Side-chain substitutions in a nanobody against a molybdopterin synthase sulfur carrier subunit

An exposed strand edge beside a helix poses a mixed chemical problem: a binder must satisfy backbone hydrogen-bonding groups while fitting among both nonpolar and charged side chains. The site examined here, on the molybdopterin synthase sulfur carrier subunit of a Chloroflexota bacterium, had this character. All structures and binding effects were computed predictions, and none was measured.

Target sequence: MFSVKIIFFSILREKLNLREIFIECEKNTTLIQAIEILQKQIDIADYDLKSCMFAVNQKYVENSYILNENDEIAVIPPVSGGSNIIE

Starting nanobody: QLQLVESGGGLVQAGGSLRLSCTASGRSVIMGWFRQGPGKEREFVARILVYNGSTYYADSVKGRFTISRDNAKNTLYLQMNSLKSEDTAVYYCAASRYISVSPNVRYDSWGKGTRVTVSS

Computed backbone of the complex, before any changes:
Amino acid sequence: MFSVKIIFFSILREKLNLREIFIECEKNTTLIQAIEILQKQIDIADYDLKSCMFAVNQKYVENSYILNENDEIAVIPPVSGGSNIIE
Amino acid sequence: QLQLVESGGGLVQAGGSLRLSCTASGRSVIMGWFRQGPGKEREFVARILVYNGSTYYADSVKGRFTISRDNAKNTLYLQMNSLKSEDTAVYYCAASRYISVSPNVRYDSWGKGTRVTVSS
């Protein structure tokens, strides 16, 4: 088991009244797996964390990124009017 | 690290009730109660997940103790009913900013404790 830090920004930080938390992970845990654990334990009404962008150690990464000890994951919600989601 | 301050301990007769409180200086993801009886190691009593309200109890207190939380006051409670002499202990409030798939929670903040004495 190792831990990674989750840092909340913008609307998420406000709604949670939390700047950061930690997730204890097993070896080979992916970013998306960690976000699913987070979603289950932080029940924010009408908010899907999978719609956020994620940066690990200040670099955007794919959902399949494999986490390392002491990684810092930024959860960046979409800005108002900035949902330029391309399907 | 959060500052956690317990209160509500005291002397109570067997079969009686007490309500413990714990005021926290900030928000966490898990809060819980532990206790340490005379000559015993500290043991888990109960925990609550802050954001979804899910609770879990040690077998020895199930049905007698209720953990709850006032979100607005950032205050944790332990309602203790049907008290027994075996419940005599110092009760500690604990908090965690860690979540895990493991049942073992890592608590990173602890209170100084409040004493509960159950007399026969």

Residues were numbered sequentially along each chain, without an antibody scheme. In the starting model, the binder's third complementarity-determining region (CDR3) ran along the target strand from Glu20 to Glu24. CDR1 lay by target Leu16, Leu18 and Ile21, and CDR2 reached from those leucines to the helix end at target Lys40 and Gln41. Each mutant was built from and compared with the template, the best design up to that point.

Mutant 1, Tyr51Met with Arg97Val, scored far below the template. Tyr51 in CDR2 had hydrogen-bonded to the target's Leu16 backbone and rested against Leu16, Leu18 and Ile42, while Arg97 in CDR3 had formed a salt bridge with target Glu20. Neither new side chain could supply those polar interactions, but no reliable pose emerged to show which change mattered.

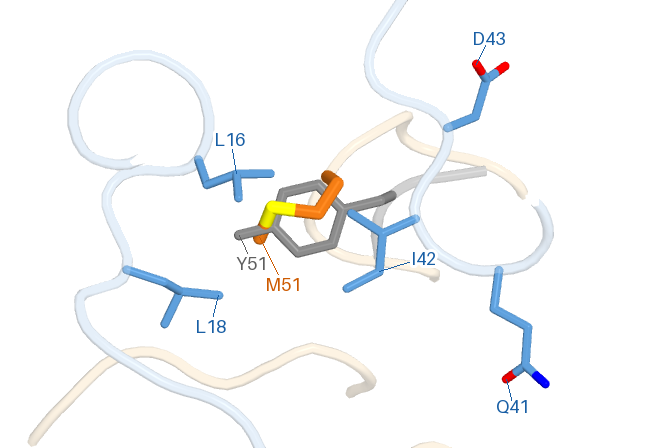
Tyr51Met near target Leu16, Leu18 and Ile42, with the old side chain gray, the new one orange and target residues blue. Dashes in these pictures mark polar contacts in a single prediction; the text counts only contacts that most of the models share.

Mutant 2 combined Val29Glu, Tyr51Ser and Tyr98His and was predicted to weaken binding greatly. Val29 had touched target Ile21, and Tyr98 had lain against target Phe22 and Glu24. The new pose was uncertain, although a charge beside isoleucine and two smaller side chains plausibly spoiled nonpolar packing.

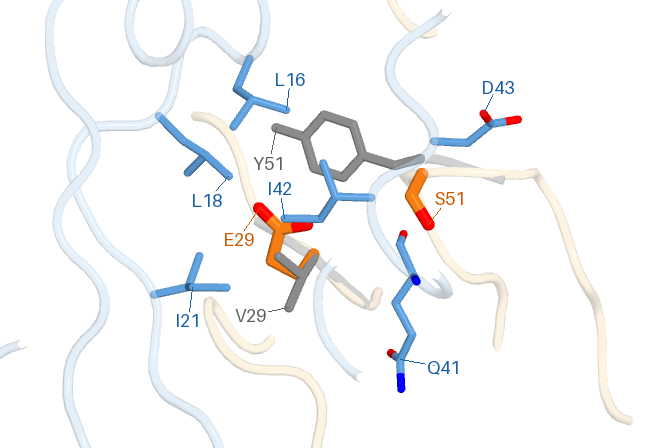
Tyr51Ser and Val29Glu, overlaid on the template's pose, near target Leu16, Leu18, Ile21 and Ile42.

Arg27His, Tyr98Trp and Ile99Leu put mutant 3 far below the template. Arg27 had hydrogen-bonded to the target's Leu16 backbone. Ile99 had paired its backbone with target Phe22 and Glu24 and set its side chain among target Ile23, Ile37, Leu38 and Gln41. Even conservative changes of shape may have disturbed this fit, but the mutant could not be placed reliably.

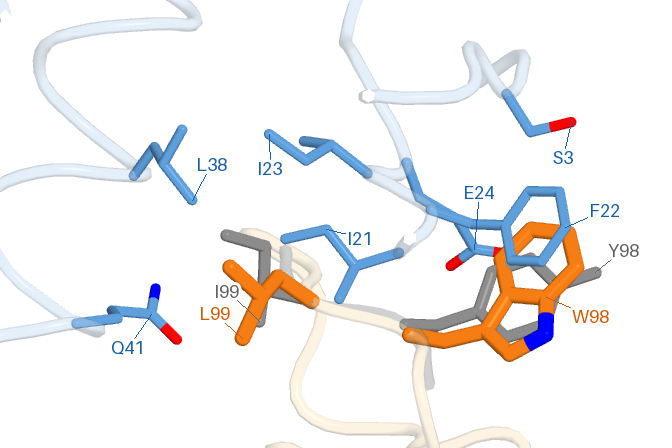
Ile99Leu and Tyr98Trp beside target Phe22, Ile23, Glu24 and Leu38.

Mutant 4, carrying Arg97Tyr and Ser100Arg, also scored far lower. It gave up the charge that had paired with target Glu20 and put a long side chain where serine had met target Glu24. Arginine might have paired with that glutamate, but no dependable model supported this.

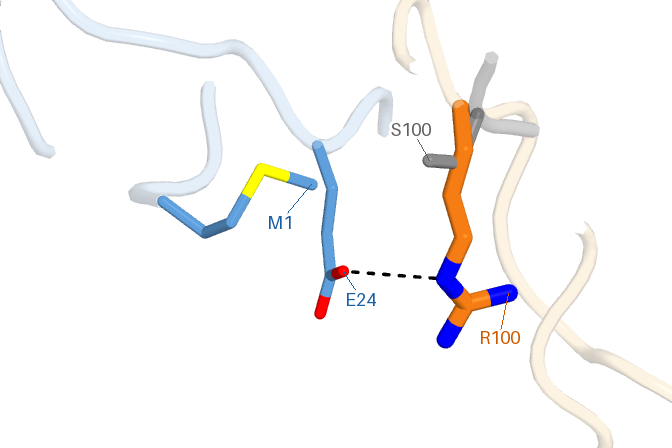
Ser100Arg with target Met1 and Glu24.

For mutant 5, with Arg27Leu, Arg97Tyr and Ser102Tyr, predicted binding fell sharply. Ser102 had only grazed target Met1, whereas both arginines had made polar contacts. Their loss was one possible cause, though the mutant's placement remained unresolved.

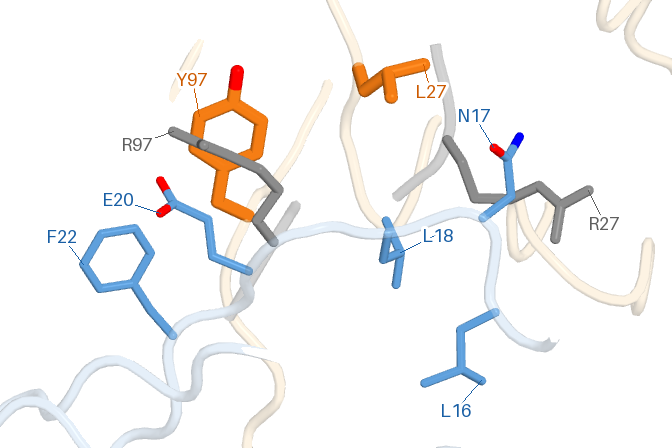
Arg97Tyr and Arg27Leu near target Leu16, Leu18, Glu20 and Phe22.

Mutant 6 paired Ile99Val with Arg106Tyr and scored below the template. Arg106 had made only marginal contact with target Glu24. Valine, one carbon smaller than isoleucine, may have filled the space between target strand and helix less well, but the pose was too uncertain to tell.

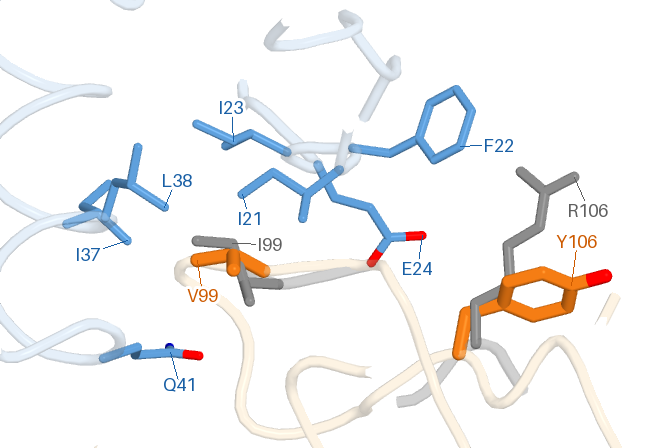
Ile99Val and Arg106Tyr with target Ile23, Glu24, Ile37 and Leu38.

Tyr98Arg and Arg106Gly, in mutant 7, were predicted to weaken binding substantially. No trustworthy complex was obtained. The aromatic ring that had covered target Phe22 was gone, and glycine may also have loosened CDR3.

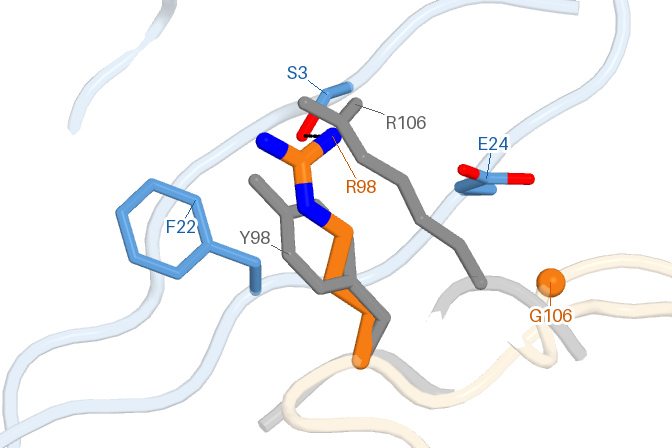
Tyr98Arg and Arg106Gly near target Ser3, Phe22 and Glu24.

Mutant 8 carried Tyr51Arg, Asn52His and Ile99Tyr and scored far below the template. Asn52 had hydrogen-bonded to the backbone of target Lys40. That bond and two nonpolar contact sites were put at risk together, and without a reliable pose their roles could not be separated.

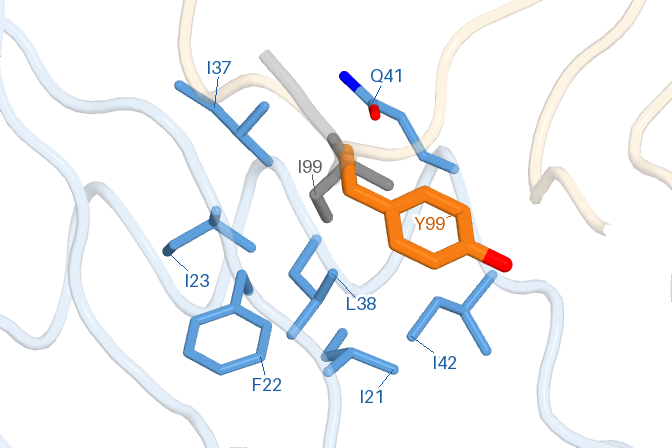
Ile99Tyr among target Ile21, Ile23, Ile37, Leu38 and Gln41.

With Arg27Leu and Ile99Tyr, mutant 9 likewise scored far lower. Its binding geometry was undetermined. Tyrosine was plausibly too bulky for the space beside target Ile23 and Leu38, and a leucine side chain could not hydrogen-bond to target Leu16.

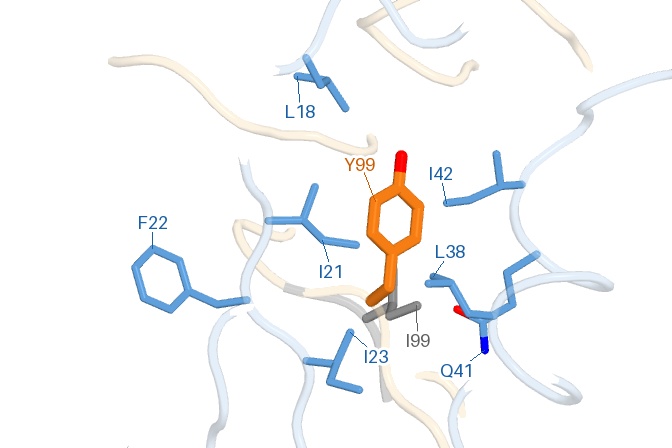
Ile99Tyr with target Leu18, Ile21, Ile23, Leu38 and Ile42.

Mutant 10 combined Tyr51Met, Arg97Tyr and Tyr98Ile, and much weaker binding was predicted. It adopted no clear pose. The new ring at position 97 apparently did not make up for the salt bridge and the tyrosines lost beside target Leu18 and Phe22.

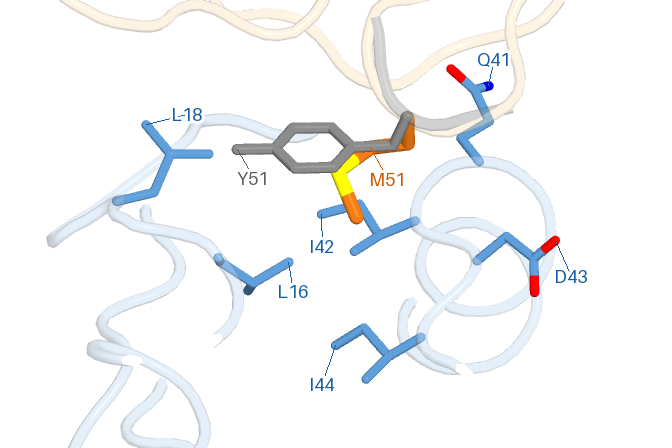
Tyr51Met, overlaid on the template's pose, near target Leu16, Leu18 and Ile42.

Mutant 11, Leu49Asn with Arg97Leu, scored far above the template and replaced it. Leu49 in CDR2 had simply leaned on target Gln41, whereas Asn49 hydrogen-bonded to both its backbone and its side chain. Leu97 lost the salt bridge and the packing against target Phe22 but kept the backbone bond to that residue, and binder Ile99 gained contact with target Ile21. The salt bridge was therefore dispensable in this setting. The new amide bonds offered a likely reason for the gain, although neither substitution was tested alone.

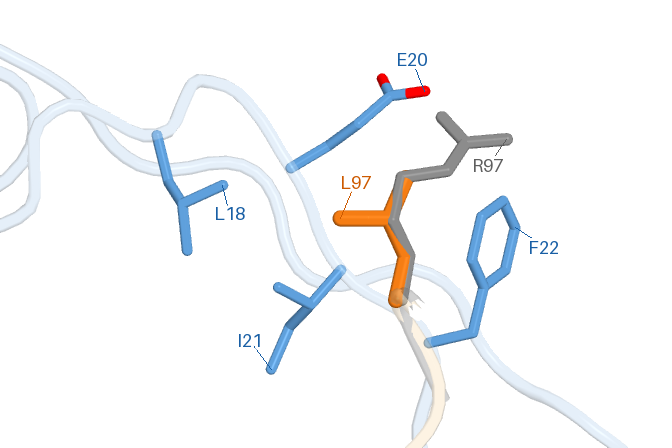
Arg97Leu beside target Leu18, Glu20, Ile21 and Phe22.

Val29Phe and Tyr98Arg left mutant 12 far below the new template. Phe29 retained contact with target Ile42 but exchanged Ile21 for Gln41. Arg98 gained a hydrogen bond to target Ser3 and a salt bridge with target Glu24, yet no longer covered target Phe22. These polar gains apparently did not repay the altered packing.

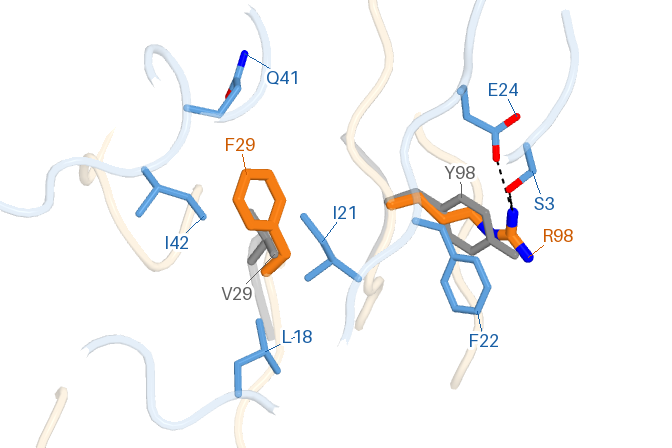
Tyr98Arg and Val29Phe with target Ser3, Ile21, Phe22, Glu24 and Ile42.

Mutant 13, bearing Ser28Gly, Leu97Gly and Arg106Lys, was predicted to bind far more weakly. In the template, Ser28 brushed target Leu18, Leu97 bonded to the backbone of target Phe22, and Arg106 rested on target Glu24. Two added glycines may have made the loops too flexible, but no reliable structure was available to check.

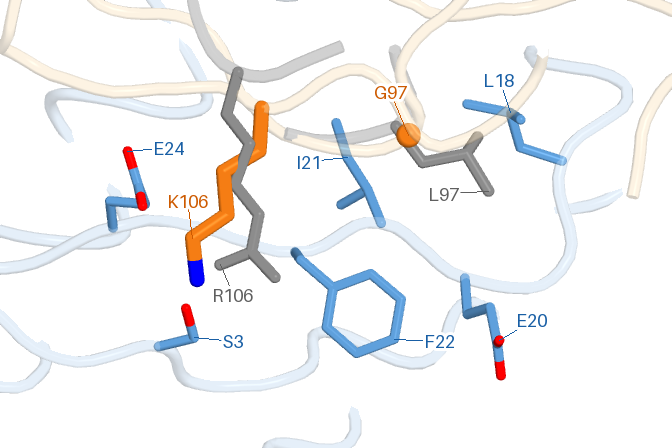
Leu97Gly and Arg106Lys near target Glu20, Ile21, Phe22 and Glu24.

Mutant 14 introduced Leu97Asn and Val101Ala, scored above the template and was carried forward. Asn97 preserved the backbone bond to target Phe22 and added contact with target Ile21. Ala101 still reached target Ile37, suggesting that a methyl group sufficed there. Either change could have produced the gain.

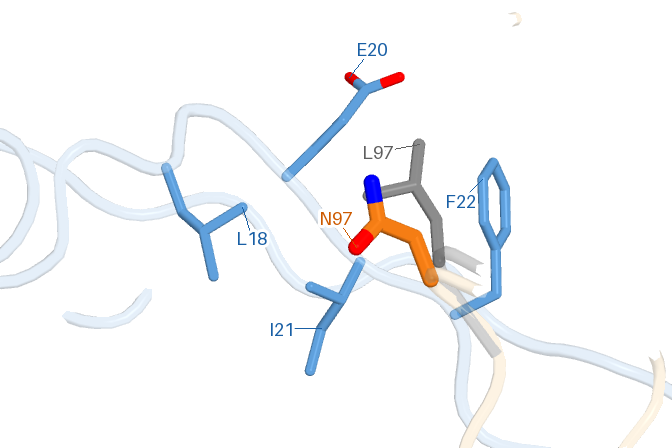
Leu97Asn beside target Leu18, Glu20, Ile21 and Phe22.

In mutant 15, Ile30Asp and Ile99Leu were predicted to weaken binding greatly. Asp30 lost a faint contact with target Gln41. Leu99 kept the backbone pairing but left target Ile23 and Ile37 and met Ile42. Binder Ser100 traded contact with target Glu24 for a backbone hydrogen bond to Gln41, and binder Asn49 lost its bond to that glutamine's side chain. Leucine's different branching may have driven this rearrangement, though the new charge could have contributed.

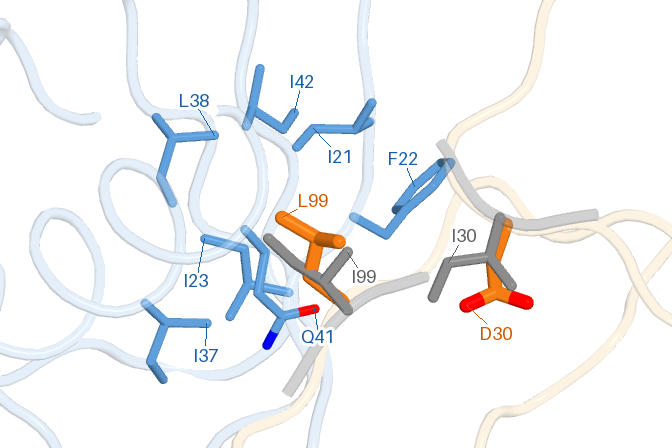
Ile99Leu and Ile30Asp with target Ile23, Ile37, Gln41 and Ile42.

Mutant 16, Tyr51Ala with Ser100Lys, scored far below the template. Alanine could neither bond to target Leu16 as tyrosine had nor be expected to span the patch around target Leu18 and Ile42. Lysine added bulk and charge near target Glu24, with effects that the uncertain pose left open.

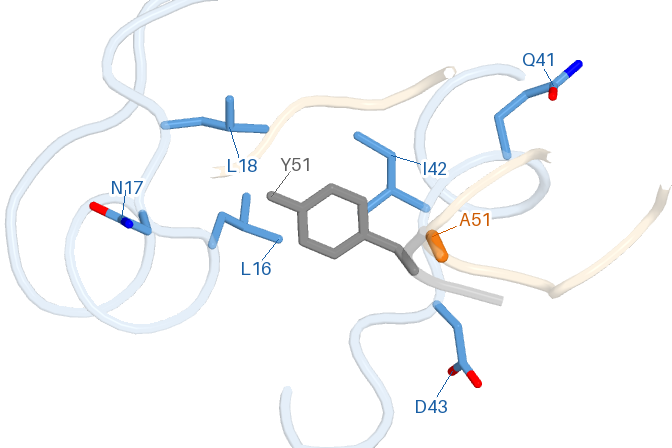
Tyr51Ala near target Leu16, Leu18 and Ile42.

Asn49Leu and Tyr98Met gave mutant 17 much weaker predicted binding. Leu49 replaced the hydrogen bonds to target Gln41 with simple packing, while Met98 still touched target Phe22 and Glu24. Binder Asn97 and Arg106 lost their packing against target Ile21 and Glu24, respectively, and new contacts from binder Val29 and Ser100 did not compensate. The result agreed with mutant 11 in pointing to asparagine at position 49, although the lost ring may also have mattered.

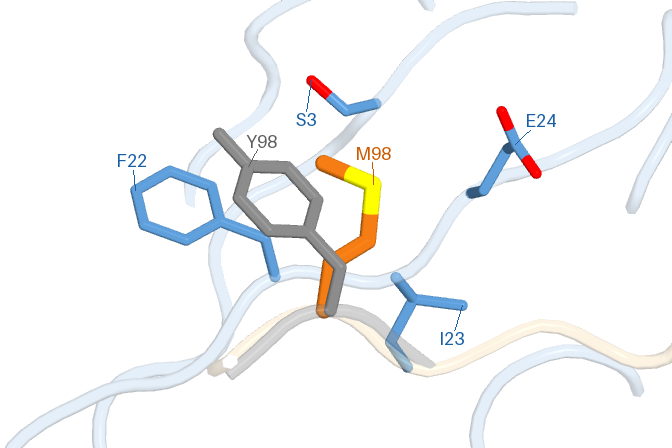
Tyr98Met with target Ser3, Phe22, Ile23 and Glu24.

Mutant 18 combined Ser96Thr, Asn97Leu and Tyr107Trp and scored above the template, taking its place. Leu97 met target Ile21 and bonded to the backbone of target Phe22, just as asparagine had. Binder positions 96 and 107 made no persistent target contact before or after, so the contacts did not explain the improvement.

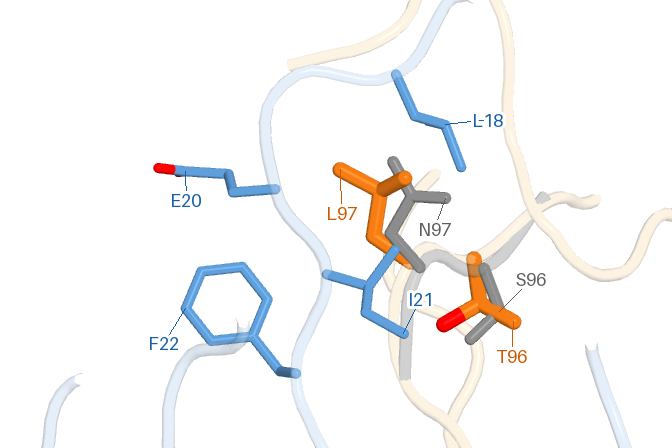
Asn97Leu and Ser96Thr near target Leu18, Glu20, Ile21 and Phe22.

Mutant 18 was the best design overall and scored far above the start, with a confidently modelled interface. It differed from the start by Leu49Asn, Ser96Thr, Arg97Leu, Val101Ala and Tyr107Trp.

Final nanobody: QLQLVESGGGLVQAGGSLRLSCTASGRSVIMGWFRQGPGKEREFVARINVYNGSTYYADSVKGRFTISRDNAKNTLYLQMNSLKSEDTAVYYCAATLYISASPNVRWDSWGKGTRVTVSS

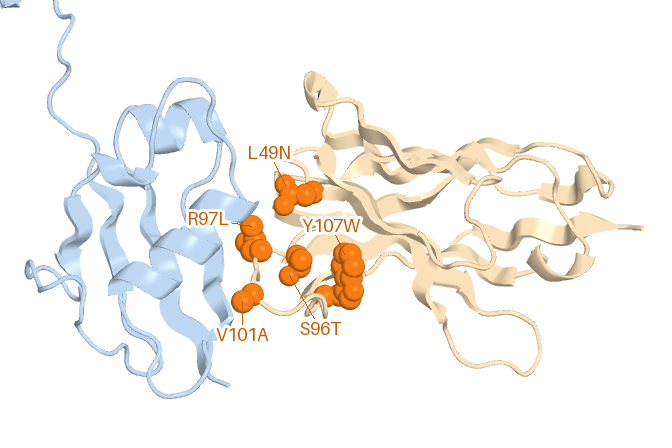
The final complex, with the target pale blue, the binder pale orange and side chains that differ from the start as orange spheres.

Taken together, the predictions favored a binder whose backbone at positions 97 and 99 paired with target Phe22 and Glu24. Around that pairing they favored isoleucine at 99 between strand and helix, tyrosine at 98 over target Phe22, and tyrosine at 51 to cover target Leu16, Leu18 and Ile42 while donating a hydrogen bond. Asparagines at binder positions 49 and 52 supplied amides suited to target Gln41 and the Lys40 backbone. Binder position 97 accepted leucine or asparagine, and the best design kept compact residues at 29, 100 and 101, with Arg106 forming a salt bridge to target Glu24. Because substitutions always came in groups, these preferences remained inferences. The predictions disfavored mutants that replaced either tyrosine, reshaped Ile99, added glycines to the loops or placed long cationic side chains at position 100.